# A minibinder on the strand edge of Elongin-B

Elongin-B is a ubiquitin-like protein that partners with Elongin-C. The site considered here comprised an edge strand of its β-sheet, a helix on one side of that strand and a proline-containing loop on the other.

Target sequence: MDVFLMIRRHKTTTIFMDAKESSTVFELKCIVEGIIKRQPEEQRLYKDDQLLNDGKTLGECGFTSQTARPQTPATVGLAFRADDTVEALLIEPFSSPRSFQM

Starting minibinder, 94 residues: DNEPTIIVYGSGPATLKIYEERKKVLIEILRDLGYEVLSAEIKEEPGPSPRASLEIRFRSKKTGKEFSLIVTGSDIVYRLRLEELKKLLKEENQ

Folding the sequences together gives this model.
């Protein structure tokens, strides 16, 4: 069963892709690693505001072929573990890429 | 690094002939929607499992904002996503 996803990190990256409903969140992170070159351990994936657990399937997280359709893909939020690190170079609400200032 | 990137990813392979057709179609769509195409390049990665991707850089004539679009993978995923891509591009040009 295919689910159709729009994976978004702020307004800087949008990935349109499909995955199997039976795939785990971790397996999705591995595919995303191939696209954006960030290890699964650095990735945080969200449905709405809920952080997704690596061991659960996409179906268990609520992504189904009936709701995650090609014309209405389900949105998966993407953040990196490092988005908050690095002290942001010791200045508040900053990021070099515009993406952090959505 | 401030340039939005849109990726249409499919897991299966596609031929160079298909990528050339995608390039033509996407250039026409972008121009029809009010964008100027800055570059369009089909890249091949050599190796035991060679891959290709289509990278198009383009600019809104209305706003001056620049974008990158990367399309890779099977034709079926590309065709299923084309309408969503058009929708996104229309919204960005408002």

All structures and outcomes below were computed, from predicted complexes assessed at their interfaces, and none was measured.

In the starting model, T5, I7 and Y9 of the binder's first strand formed backbone hydrogen bonds along target T12, T14 and F16. The binder's second helix lay alongside, presenting L80, R81, E84 and L88 to the target. Each design was built on the running best and compared with it, beginning with the starting sequence.

## The paired strand

The first design was E3D+Y9G. Binder E3, in a loop, grazed target T12, while the Y9 ring rested against target M17, I31 and I35. The pair was predicted to be strongly deleterious, and no reliable binding pose emerged. Glycine removes the ring and makes a strand more flexible, a plausible cause, although E3D was not tested separately.

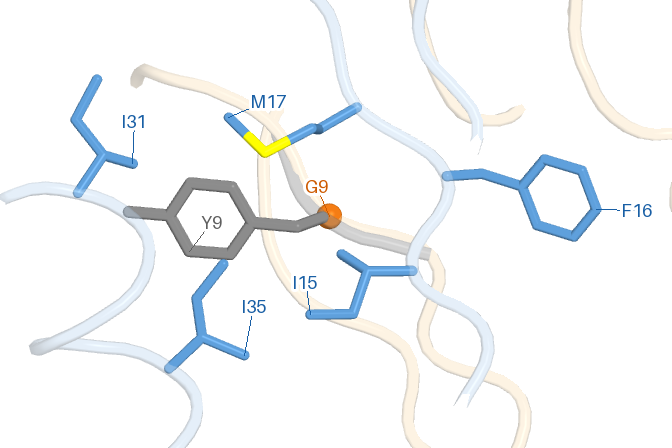
Y9G, laid onto the earlier design's pose near target M17, I31 and I35, with the old side chain gray, the new one orange and target residues blue. These views use one predicted model apiece and draw its polar contacts as dashes; only those that persist from model to model count as bonds in the text.

E3Q+I7L changed the same loop residue together with binder I7, which bonded to the backbone of target T14 and F16 and nestled against I15 and I35. Predicted binding was far weaker, and the binder could not be placed with confidence. The β-branching of isoleucine favors strands and may also have suited this spot, but E3Q could have contributed.

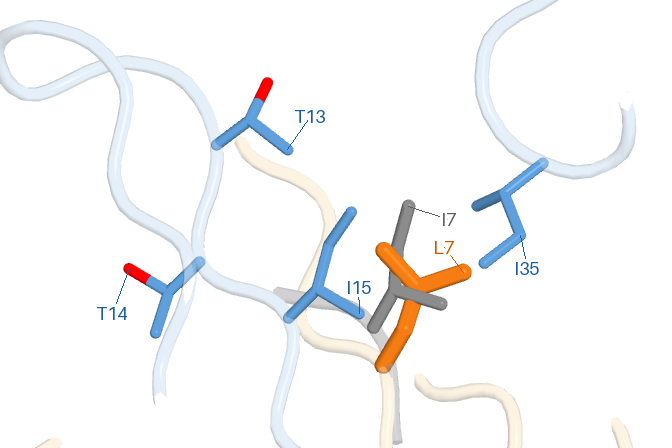
I7L beside target T14, I15 and I35.

I7F altered only that isoleucine, with its contacts to target I15 and I35. It was predicted to diminish binding greatly, again leaving no dependable pose. Leucine and phenylalanine are both hydrophobic, so these two designs suggested that shape mattered at position 7 as well.

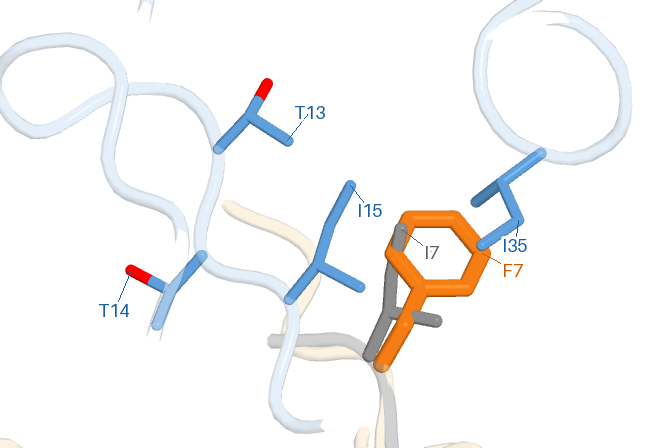
I7F beside target T14, I15 and I35.

## Around target F16

I6V+E84D shortened two binder side chains that touched target F16: I6 from the strand, and E84 from the helix, which also met target P73. This combination was predicted to be highly deleterious. No trustworthy complex was obtained. Thinner cover over the ring, or aspartate's low helix propensity, might have been responsible.

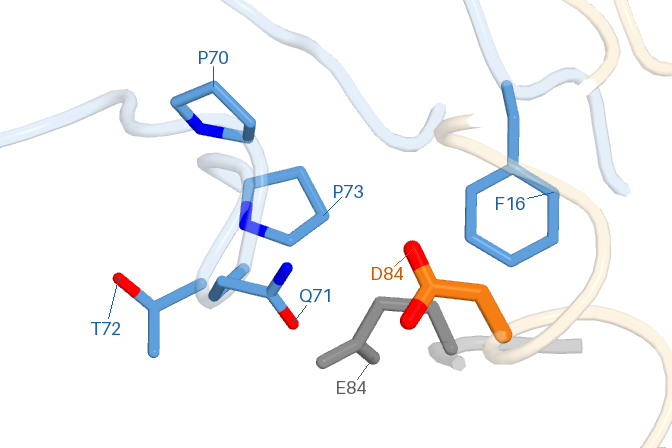
E84D near target F16, P70, Q71 and P73.

In N2Q+L88I, binder loop residue N2 had no consistent partner, whereas L88 leaned on target F16. Predicted binding fell steeply and the pose became uncertain. Isoleucine branches next to the backbone and could have fitted this helical position poorly, though an effect of N2Q was not excluded.

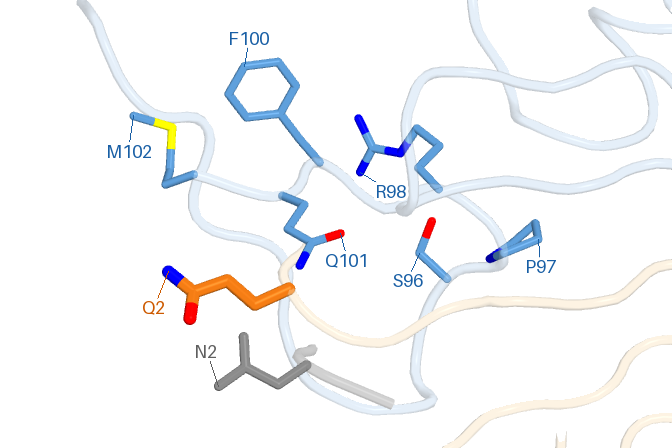
N2Q with target S96, P97, R98, F100, Q101 and M102.

V8Y+L80Y put tyrosines in place of binder V8, a strand residue just reaching target F16, and L80, which lay against target F4 and P70. The design was predicted to bind much more weakly, with no convincing pose. Crowding by one or both rings was a possible reason. The starting sequence remained the running best.

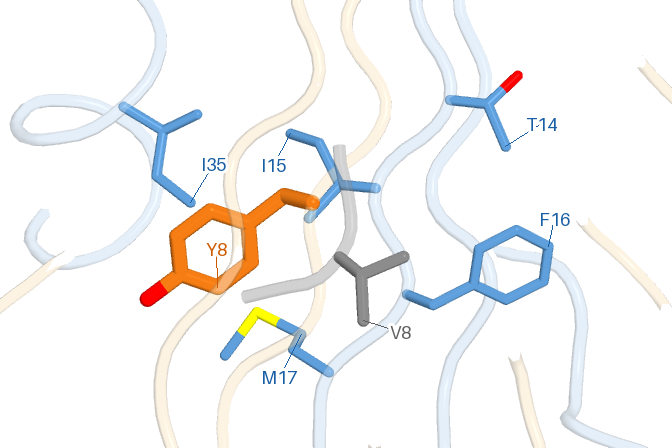
V8Y near target I15, F16 and M17.

## The first strand and the loop after it

S11K lengthened a binder loop residue that had made no stable contact with the target. It was predicted to be beneficial and was carried forward. The lysine lightly touched target D18 and I31. Attraction to the acidic D18 was a reasonable explanation, although this model showed no salt bridge between them.

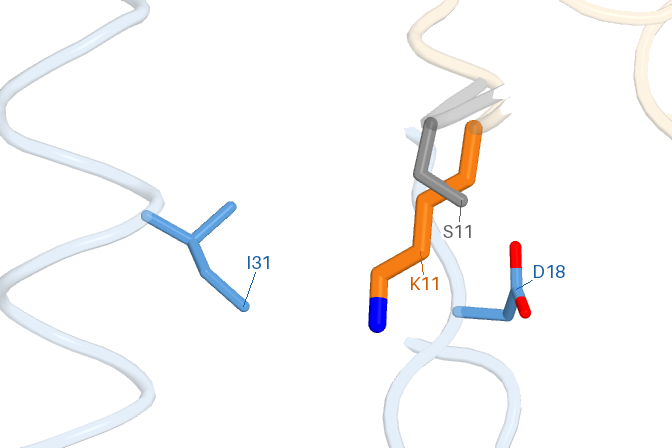
S11K with target D18 and I31.

Y9M+L80Y was made on this new running best, where binder Y9 contacted target M17 and I35, and binder L80 contacted target F4 and P70. The pair was predicted to be neutral and was not kept. M9 preserved the tyrosine's contacts, Y80 met target P70 and Q71, and binder K11 formed a salt bridge with target D18. Binder R81, however, lost its contact with target F4 and its hydrogen bonds to the target backbone, so gains and losses may have cancelled. Since Y80 was accommodated here, V8Y became the likelier problem in V8Y+L80Y.

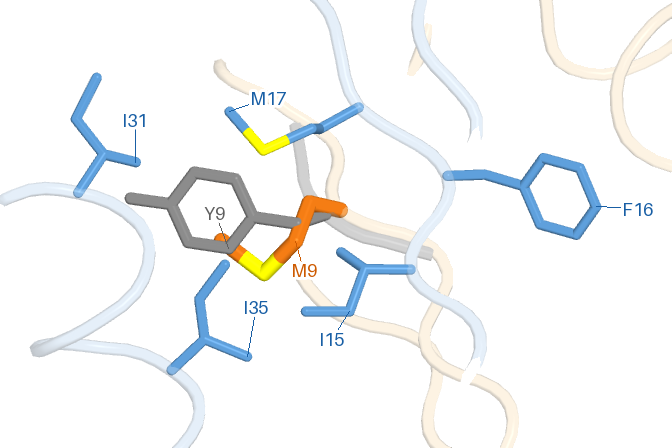
Y9M near target F16, M17, I31 and I35.

T5P+E92L replaced binder T5, whose backbone paired with target T12 and T14, and helical E92, which brushed target R8. These substitutions were predicted to diminish binding sharply, and no credible pose remained. Proline has no backbone NH to donate and probably disrupted the strand pairing. Removing an acid near target R8 may have added to the cost.

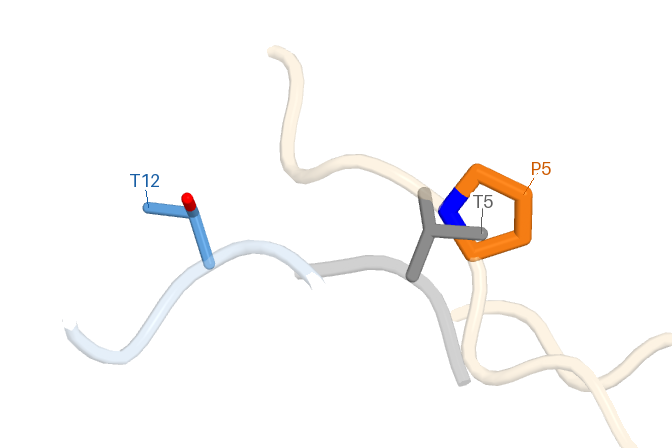
T5P opposite target T12.

## The hydrophobic patches on either side of the sheet

Y9S+E84L exchanged binder Y9, on target M17 and I35, and binder E84, then on target F16, Q71 and P73. Predicted binding was much weaker. S9 retained the backbone hydrogen bond but lost the side-chain packing, while L84 still reached target F16 and P73. Binder L80 and R81 also left target F4. New salt bridges from binder K11 to target D2 and D18 did not make up the difference. Loss of the tyrosine's surface seemed a likely cause, though not an isolated one.

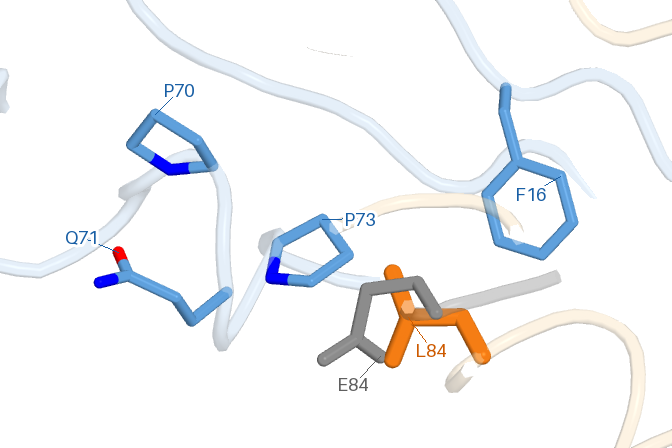
E84L near target F16, P70, Q71 and P73.

Y9I+V77Y replaced the same tyrosine and enlarged binder V77, a loop residue at the fringe of target D18. The result was predicted to be severely deleterious. Without a reliable pose, a poor fit of isoleucine could not be distinguished from excess bulk at position 77.

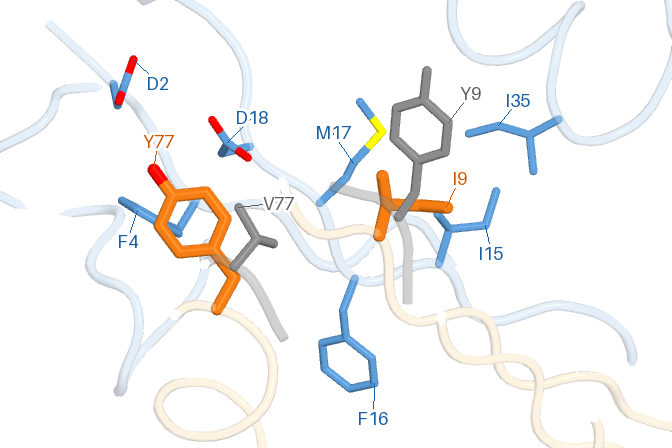
Y9I+V77Y among target D2, F4, M17, D18 and I35.

L88F acted alone on the binder leucine that covered target T14 and F16. It was predicted to diminish binding markedly. F88 only skimmed target R8 and T14 and no longer reached F16, and binder L80 lost touch with target F4. The larger, rigid ring apparently could not settle where leucine had, consistent with the shape preference suggested by N2Q+L88I.

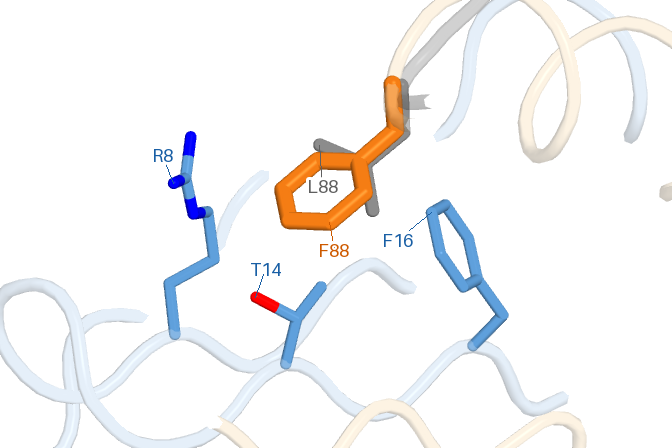
L88F with target R8, T14 and F16.

Y9M then appeared by itself, removing the ring that lay on target M17 and I35. Predicted binding was weaker. Methionine kept the backbone bond and the contact with target I35, but not with M17. Binder L80 and R81 lost target F4, although binder K11 gained its salt bridge. Methionine seemed an incomplete replacement for tyrosine, which implied that L80Y had offset its cost in the earlier pair.

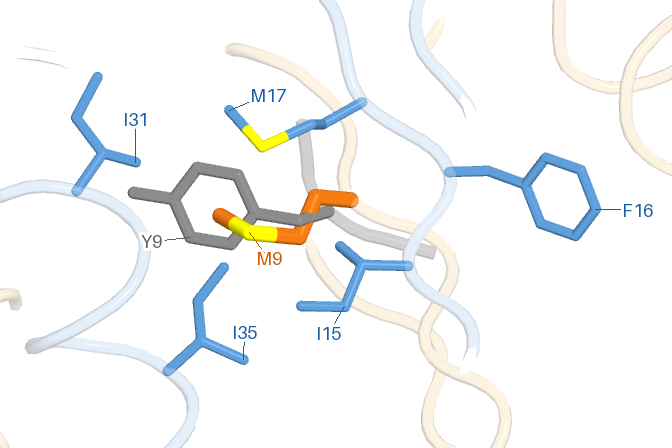
Y9M alone, near target F16, M17, I31 and I35.

## The second helix and its approach

I76R+Y78F involved a binder loop residue and a nearby helix residue, neither in regular contact with the target. Together they were predicted to boost binding, and both joined S11K in the running best. Neither new side chain engaged the target. Binder V8 now settled against target F16, while binder L80 and R81 lost target F4. These contacts did not explain the gain, and neither substitution could be credited alone.

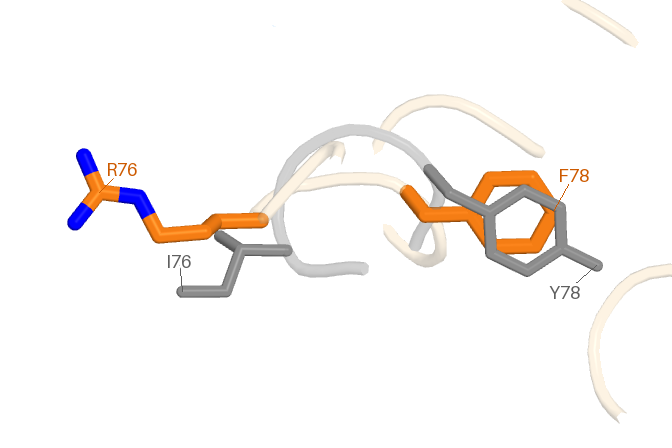
I76R+Y78F, with no target residue close enough to be drawn.

V8L+E84A changed two binder neighbors of target F16, with E84 also touching target P73. Predicted binding was stronger, and both substitutions were retained. L8 lay against target F16, and A84 against F16, Q71 and P73. Binder E83 reached target Q71 and binder E92 formed a salt bridge with target R8, while binder Y9 lost target I31. A small, helix-favoring alanine may have let the helix sit more snugly as leucine filled space beside the ring, but their shares were not separated.

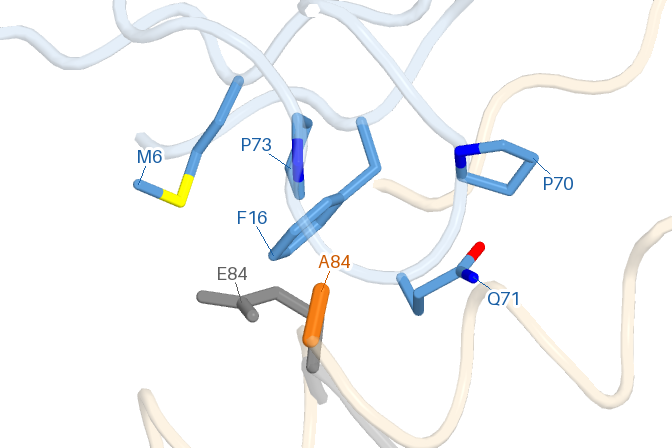
E84A among target M6, F16, P70, Q71 and P73.

L8M replaced the new binder leucine on target F16. The substitution was predicted to be neutral, so leucine stayed. Methionine touched the ring more lightly, suggesting some latitude for nonpolar side chains of about this size.

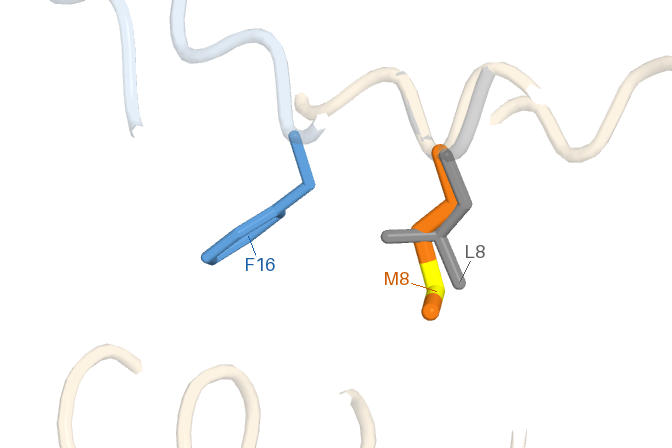
L8M beside target F16.

R81K exchanged a binder helix arginine that rested on target F16. Predicted binding was essentially unchanged, and arginine was kept. Lysine made glancing contacts with target F4, F16 and P70. Binder Y9 regained target I31, while binder D75 came near the like-charged target D18. These small changes may have balanced out.

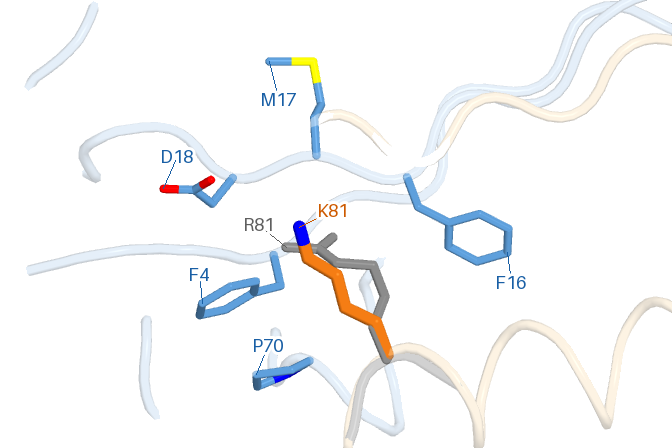
R81K near target F4, F16, D18 and P70.

## The interface as a whole

The best design overall carried V8L+S11K+I76R+Y78F+E84A. Its interface was modelled with confidence, and its predicted binding was far stronger than that of the start.

Final sequence: DNEPTIILYGKGPATLKIYEERKKVLIEILRDLGYEVLSAEIKEEPGPSPRASLEIRFRSKKTGKEFSLIVTGSDRVFRLRLEALKKLLKEENQ

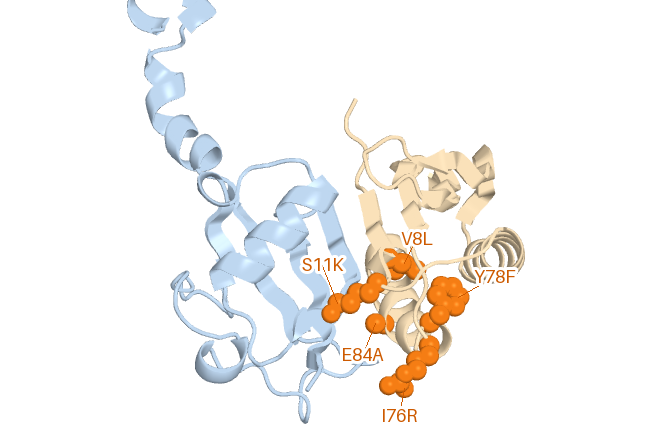
The final complex, with the target pale blue, the binder pale orange and side chains that differ from the start as orange spheres.

The predictions favored a binder that extended the target's sheet, pairing the backbone of positions 5, 7 and 9 with target T12, T14 and F16. On one face, they preferred isoleucine at 7 against target I15 and I35, and tyrosine at 9 against target M17 and I35. On the other, they favored surrounding target F16 with isoleucine at 6, leucine or methionine at 8, alanine at 84 and leucine at 88, with either arginine or lysine at 81. At the rim, the best model matched charges, placing binder K11 by target D18 and binder E92 by target R8.

The clearest things to avoid were phenylalanine at 7 or 88 and, less severely, methionine alone at 9. Paired substitutions also argued against proline in the pairing strand, small residues at 9 and tyrosine at 8. Even designs with conservative swaps at 6, 7, 84 or 88 fared poorly, so the predictions appeared to favor close shape matching over hydrophobicity alone.